# Designing a minibinder against 2'-deoxynucleoside 5'-phosphate N-hydrolase 1

The target is 2'-deoxynucleoside 5'-phosphate N-hydrolase 1 from the Microgenomates group.

Target sequence: MKSKKFTVFIAGVMQGSKTEGIHSQDYRTEITNILNKHLKNVEVVDPDKTDPDRLNYNFEQSKKMFFDYCAVAGKVDLLISFLPIASMGSSIEMWNAYQANIPIFTITPMPQNWVIKLLSKEVFSDLEDFDKRVLKILNNYFK

Starting binder sequence: HHHHHRNLTPEERERDREMMKLLRSLRDFIRRLIKDEGKEPSAEEIAALRQSIRELQAMIDDLAAEQ

A model of the two together, with the target as the first chain:
Amino acid sequence: MKSKKFTVFIAGVMQGSKTEGIHSQDYRTEITNILNKHLKNVEVVDPDKTDPDRLNYNFEQSKKMFFDYCAVAGKVDLLISFLPIASMGSSIEMWNAYQANIPIFTITPMPQNWVIKLLSKEVFSDLEDFDKRVLKILNNYFK
Amino acid sequence: HHHHHRNLTPEERERDREMMKLLRSLRDFIRRLIKDEGKEPSAEEIAALRQSIRELQAMIDDLAAEQ
């Protein structure tokens, strides 16, 4: 039985411009709320909370931020990837987690995508599906 | 090719090398998917995989130019 916190990294499409800011952040909050509803002792690592000013980062700052998150993604208990569209950045994070034997749960309308299909332990069609099925699936993989 | 001789710290240079290793490992994995299989990907899947290789190679080339 685990008495320590279960750590989850949220990967997904990051905001690249101010026109995308609000909609992209909502999924991270929703995933966190869903996890807290189903799990008692979870710690969520969320890049949006750590680097809220990232839209103003220059190239080197953005590169450093990305490398730091890749490193964290290889050290968590679970990676959750939110992919409404394809993202090479998210694919790289998933690849790093996969090589570190970190299970990946992916929320996406594209279950046939090669990266998603091959790297994901589970695929959920949307946040509603994730909410409905995640507890049973987590119990299957982590108890 | 574009050579910027920035003032990279030793830590930044090592981080770039580790990122290049990661990108190359993913590129090589995708290459094997295209060539490998009892069950071959569709033409559509192969095209997507080749596009992914081109994107990864461009990222690798950019990082390599900084070394």

All structures and binding changes described here are computational predictions, unconfirmed by experiment.

## Helix 1 at the target's I92 and W95

The first mutant changes L to F at position 26, in the binder's helix 1, and is predicted to boost binding greatly. The leucine lies against the target's I92 and W95. Phenylalanine keeps both and extends to S91, V115 and L119, so the ring probably fills a largely hydrophobic hollow that leucine leaves partly empty. This becomes the best design so far, and the next mutant builds on it.

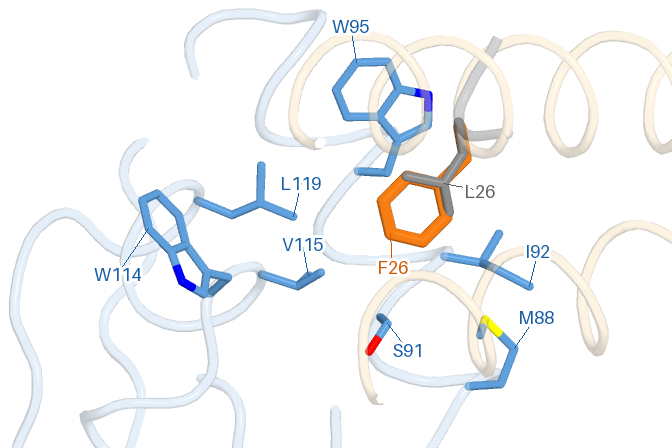
L to F at position 26 near the target's S91, I92, W95, V115 and L119, with the old side chain gray, the new one orange and target residues blue. Throughout, dashed lines are the polar contacts of just the one model drawn; the text goes by what most predictions agree on, which may be fewer bonds.

## Around the target's M88, W95 and E60

Changing E to D at position 55, in helix 2, is predicted to leave binding about the same. Glutamate rests against the target's M88, while the shorter aspartate only grazes it. That contact seems to be worth little, and E55 stays.

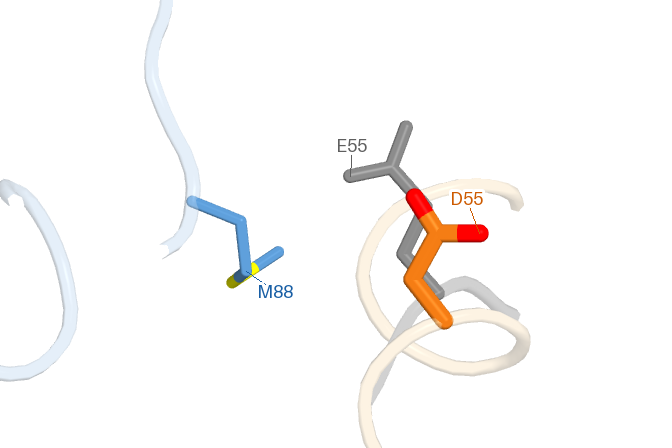
E to D at position 55, beside the target's M88.

The next mutant combines S to D at position 25, F to Y at position 29 and M to W at position 59. It is much less likely to bind, by the model, than the best design so far. In helix 1, aspartate gives up the serine's hydrogen bond to the target's W95, and tyrosine keeps W95 but loses L119. In helix 2, tryptophan meets the target's F66 instead of I92. Any of these could be costly, and none is kept.

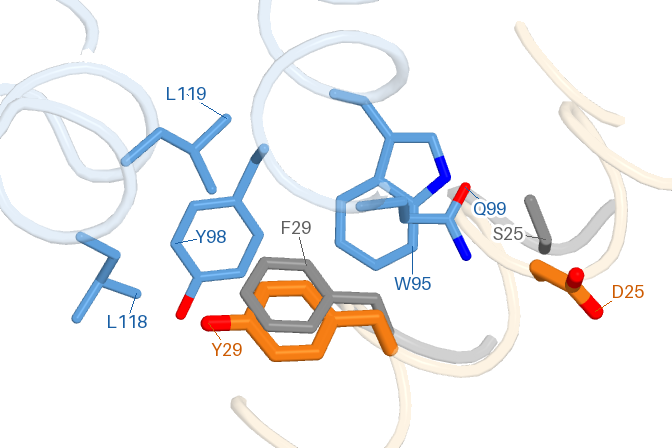
F to Y at position 29 and S to D at position 25, with the target's W95, Q99, L118 and L119.

With E to L at position 12, predicted binding is essentially unchanged. This helix 1 glutamate sits against the target's E60, an acid beside an acid, whereas leucine finds no lasting partner. Removing the like charge brings no net gain, perhaps because solvent already screens it, so E12 remains.

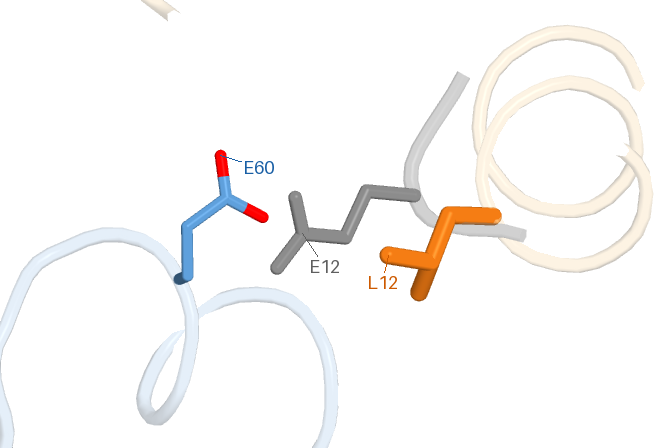
E to L at position 12, near the target's E60.

Together, L to N at position 22, K to G at position 39 and L to I at position 56 are predicted to impair binding severely. The binder's L22 covers the target's C70, I92, W95 and N96. Asparagine hydrogen-bonds to N96 and makes a backbone hydrogen bond with W95, but gives up the nonpolar packing. Isoleucine at 56 holds the target's M88 and loses I92, while position 39 has no stable contact either way. Uncovering I92 is a plausible cause, though glycine could also weaken helix 1. The mutant is dropped.

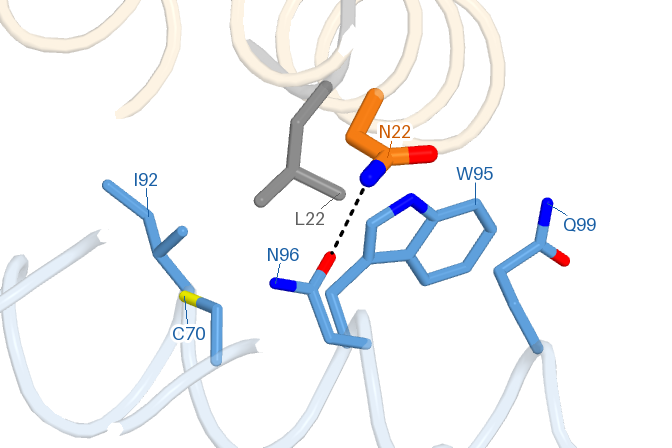
L to N at position 22, among the target's C70, I92, W95 and N96.

A mutant with E to M at position 12, S to H at position 52 and E to K at position 55 is predicted to bind far worse and is set aside. Beforehand, E12 meets the target's E60, while S52 and E55 in helix 2 border M88. The model cannot place the mutant reliably, so there are no new contacts to read. Since position 12 tolerates leucine, I suspect the helix 2 changes, but cannot separate them.

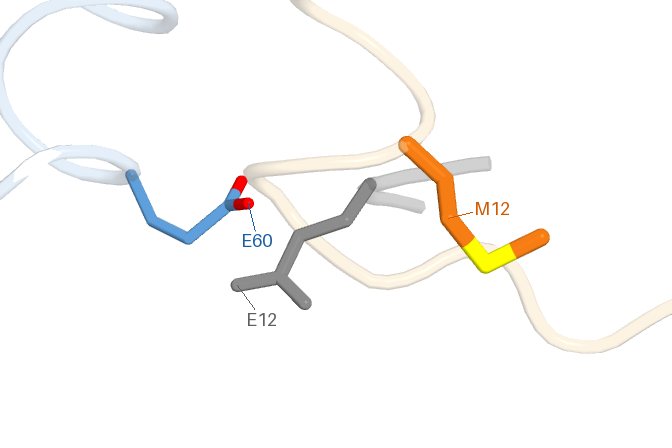
E to M at position 12 near the target's E60, with the mutant overlaid on the earlier design's pose.

## Contacts with the target's W114 and K63

Changing L to E at position 49, in helix 2, is predicted to diminish binding. Leucine lies against the target's W114, and glutamate keeps that contact and even adds a hydrogen bond. The bond may not repay the cost of drawing a charge out of water beside a large aromatic ring. Leucine is retained.

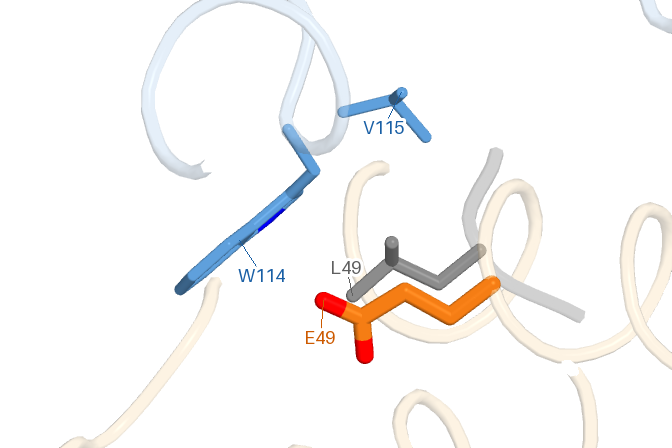
L to E at position 49, with the target's W114 and V115.

The mutant with D to T at position 16 is about as likely to bind, by the model, as the best design so far. This helix 1 aspartate forms a salt bridge with the target's K63 but also sits near the acidic E60. Threonine hydrogen-bonds to K63 and carries no charge, so the lost attraction and lost repulsion may roughly cancel. D16 stays.

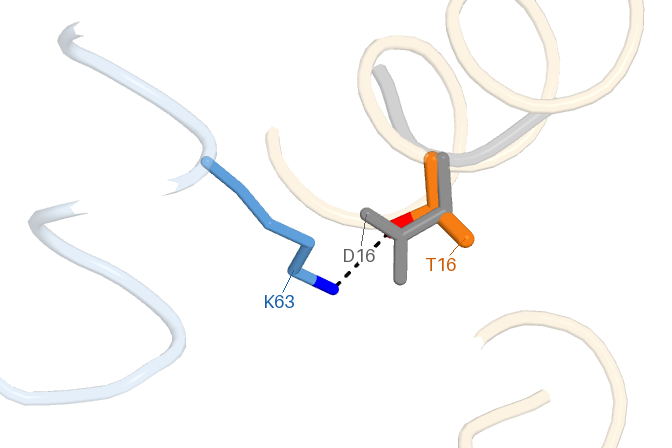
D to T at position 16, beside the target's K63.

## The hydrophobic face from the target's M88 to L119

Changing L to F at position 56 is predicted to diminish binding sharply. This helix 2 leucine fits against the target's M88 and I92, and with phenylalanine the model finds no dependable binding arrangement. The likeliest reading is that the space is already full and cannot take a rigid ring. L56 is kept.

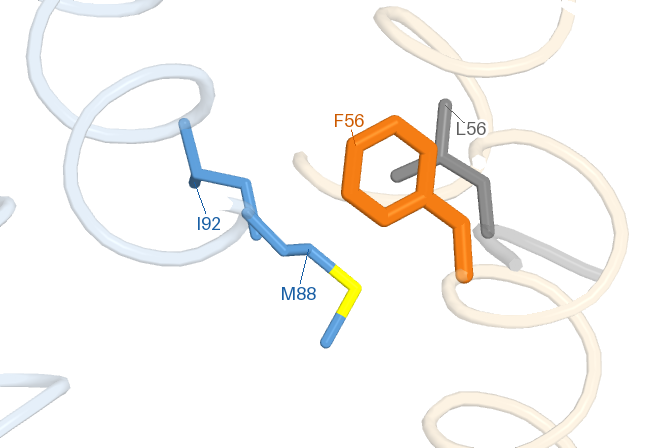
L to F at position 56, with the target's M88 and I92.

With F to K at position 29, the binder is predicted to bind much worse. The phenylalanine rests on the target's W95 and L119, and the lysine mutant has no trustworthy placement. A flexible, charged chain is presumably a poor substitute for a flat ring on this nonpolar surface, and the change is discarded.

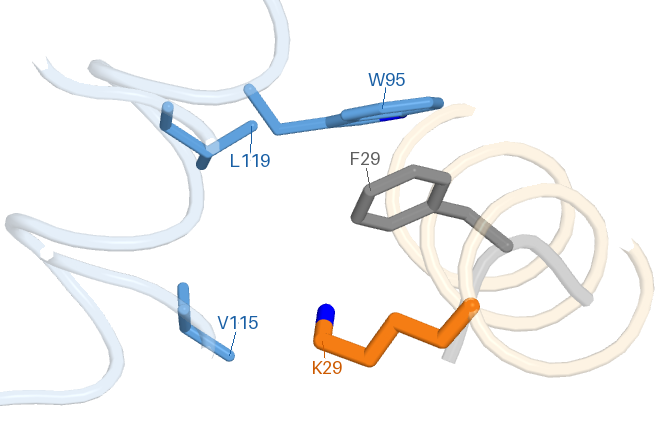
F to K at position 29 near the target's W95, V115 and L119, with the mutant overlaid on the earlier design's pose.

Changing E to G at position 55 is predicted to impair binding heavily. Contact with the target's M88 disappears, but aspartate nearly loses it too without penalty, so that alone is a weak explanation. More probably glycine, with its flexible backbone, destabilizes helix 2 right beside L56. Glutamate stays.

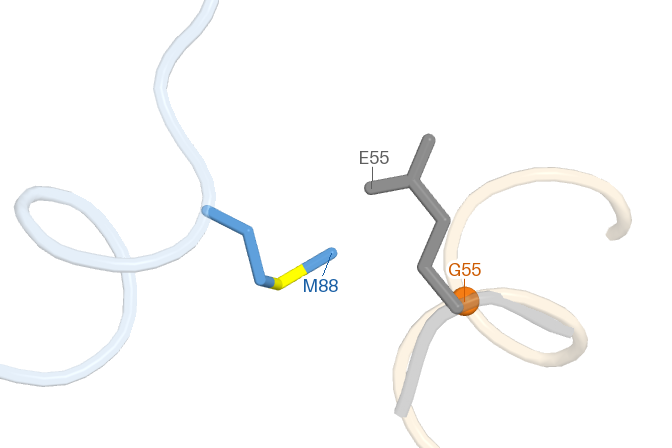
E to G at position 55, beside the target's M88.

The next mutant makes R to N at position 15, E to R at position 18 and L to V at position 22, and is less likely to bind, by the model. Positions 15 and 18 in helix 1 still touch the target's F67, although 15 lets go of K64. Valine at 22 reaches only N96, leaving C70, I92 and W95. That shrunken footprint is the obvious suspect, though it is not tested alone. None of the changes is adopted.

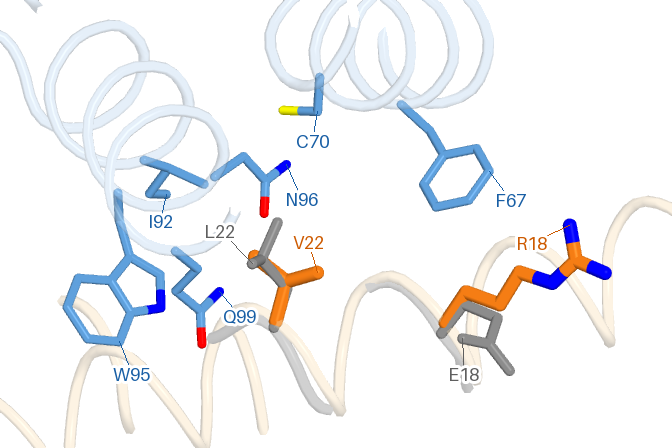
L to V at position 22 and E to R at position 18, with the target's F67, C70, I92, W95 and N96.

## The flanks at the target's W114 and E60

Combining E to L at position 12, E to D at position 45 and L to R at position 49 is predicted to bind worse, and the best design so far stands. L12 again leaves the target's E60, which is harmless on its own. In helix 2, E45 leans on the target's W114 and hydrogen-bonds to it, and the shorter aspartate loses both interactions. Arginine at 49 still touches W114 but, like glutamate earlier, puts a charge in place of leucine. Either helix 2 change could be responsible.

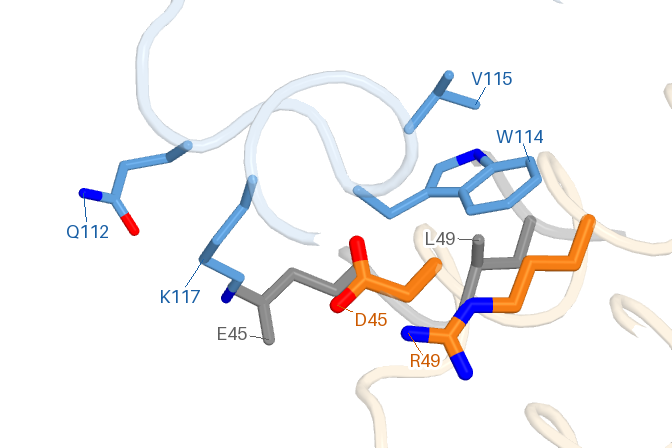
L to R at position 49 and E to D at position 45, with the target's Q112, W114 and K117.

A mutant with E to R at position 37, D to E at position 62 and E to A at position 66 is predicted to improve binding. R37 in helix 1 has no persistent partner here, and E62 in helix 2 just brushes the target's F59. Alanine at 66 gives up a salt bridge with the target's K63 but also removes an acid from beside E60. Elsewhere, the binder's F29 gains L118 and its E40 gains W114, while L49 leaves W114 and E55 leaves M88. Charge relief or a small shift in seating may help, but the contacts do not single out a cause. All three changes enter the best design so far.

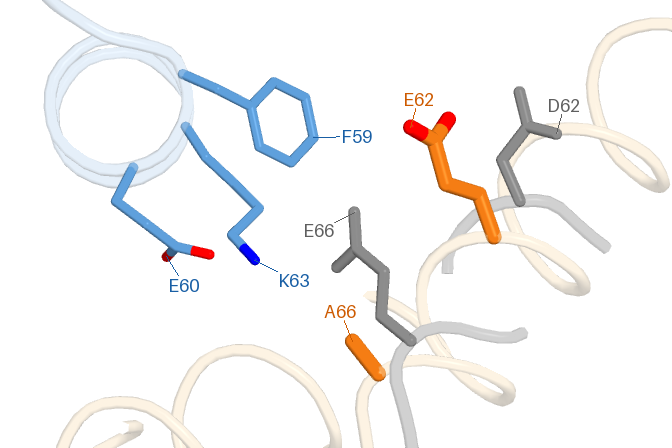
E to A at position 66 and D to E at position 62, with the target's F59, E60 and K63.

## Helix 1 along the target's W95 and L118

On this background, F to Y at position 29 is predicted to diminish binding. Phenylalanine spans the target's W95, L118 and L119, whereas tyrosine holds only W95. The added hydroxyl probably fits poorly against the leucines and displaces the ring. The same loss of L119 appears in the earlier mutant carrying Y29, so this change may have contributed there too. F29 stays.

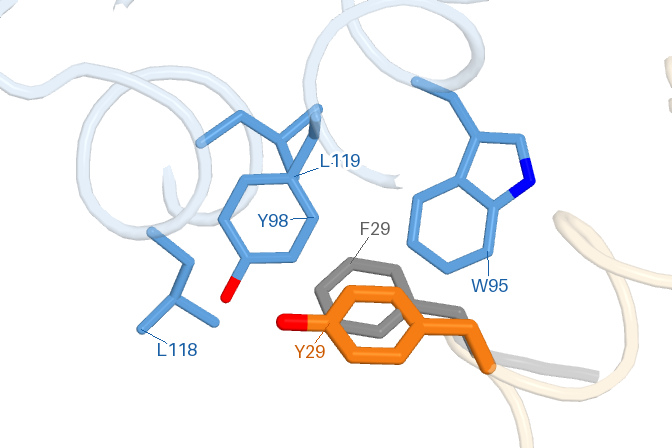
F to Y at position 29, with the target's W95, Y98, L118 and L119.

Making L to F at position 22, F to T at position 29 and E to L at position 40 leaves the binder far less likely to bind, by the model. The original residues cover the target's I92 region, W95 with its neighboring leucines, and W114, respectively. The mutant cannot be positioned with confidence. Losing F29 could suffice, given the other substitutions there, though a ring at 22 might also crowd the interface. Nothing is carried forward.

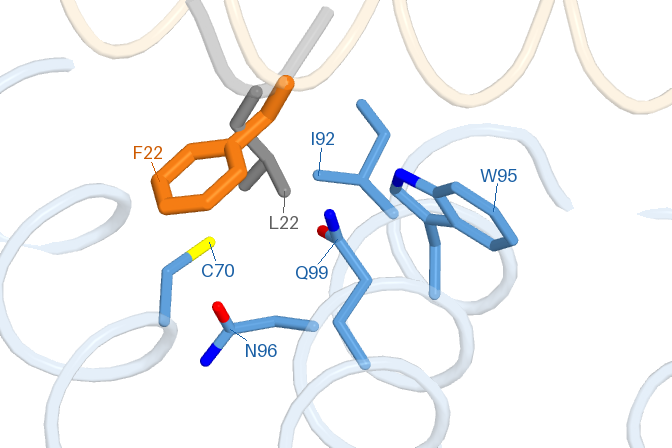
L to F at position 22, among the target's C70, I92, W95 and N96.

## The binder's loop and the interface rim

Changing P to M at position 41, in the loop between the helices, is predicted to boost binding. Both residues touch the target's W114, so no new partner explains the gain. Methionine's long, flexible side chain may mold better to the indole ring, or removing proline may let the loop settle differently. M41 joins the best design so far.

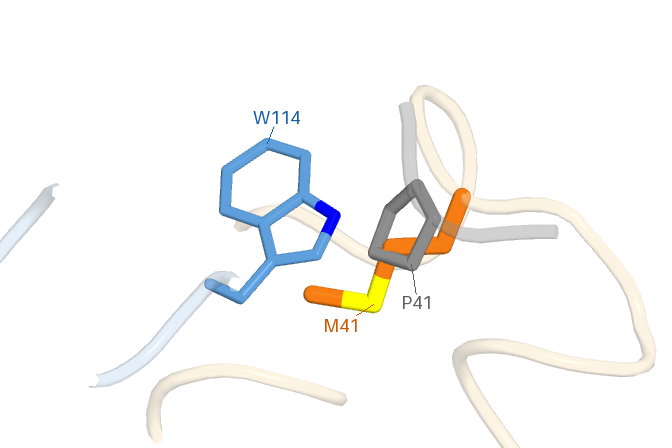
P to M at position 41, beside the target's W114.

The combination of S to N at position 52, A to S at position 58 and E to D at position 62 is predicted to bind about equally well. Asparagine makes fuller contact with the target's M88 than serine does, position 58 stays clear of the target, and aspartate loses the faint touch on F59. These helix 2 changes are not kept. Since they undo E62 at no net cost, that residue probably matters little.

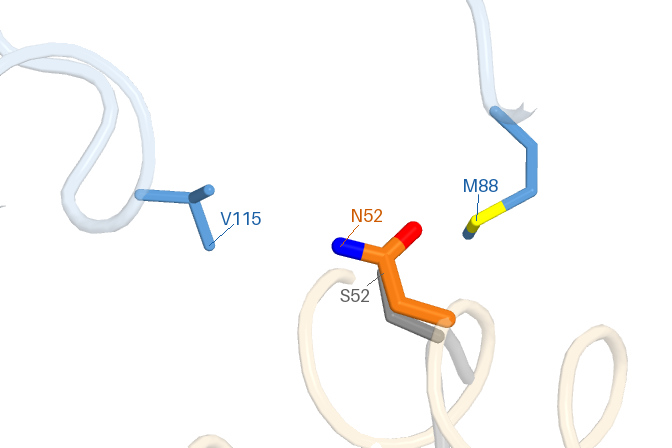
S to N at position 52, with the target's M88 and V115.

With E to K at position 18, predicted binding holds level. Both side chains lie against the target's F67, probably through their aliphatic stems, which would explain why reversing the charge makes so little difference. E18 remains.

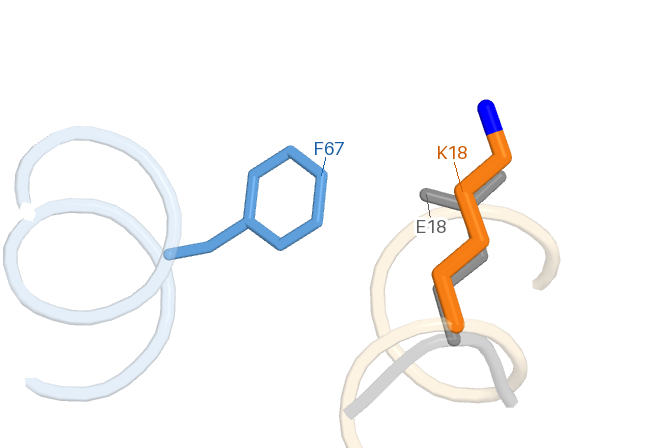
E to K at position 18, beside the target's F67.

## What this target wants from a binder

The best design overall carries F26, R37, M41, E62 and A66. It is predicted to bind far better than the starting design, with a confidently modelled interface.

Final binder sequence: HHHHHRNLTPEERERDREMMKLLRSFRDFIRRLIKDRGKEMSAEEIAALRQSIRELQAMIDELAAAQ

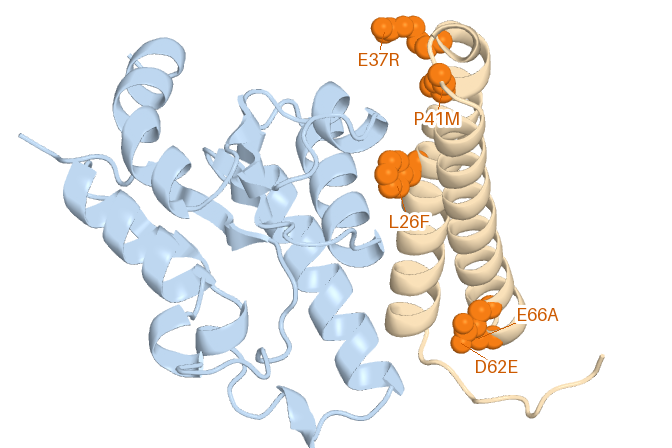
The whole final complex, with the target pale blue, the binder pale orange and side chains that differ from the start as orange spheres.

The predictions favor well-fitted hydrophobic side chains over the target's M88, I92, W95, V115, L118 and L119. The clearest preferences are phenylalanine at binder positions 26 and 29 and leucine at 56. Leucine at 22 also looks important, though it is only ever replaced alongside other changes. Size has to suit the site: a ring helps at 26 and is strongly disfavored at 56, and even an added hydroxyl is unwelcome at 29.

Around the target's W114, the predictions favor methionine over proline at binder position 41 and leucine over a charged residue at 49. The binder's L33, R37, E40 and E45 also surround that ring in the final model, though their separate contributions are untested.

The rim near the target's E60, K63 and F67 is more forgiving, with binder positions 12, 16 and 18 each accepting a change of charge. The predictions argue against glycine at 55 in helix 2, against a charge at 29, and against giving up nonpolar packing for the sake of a hydrogen bond.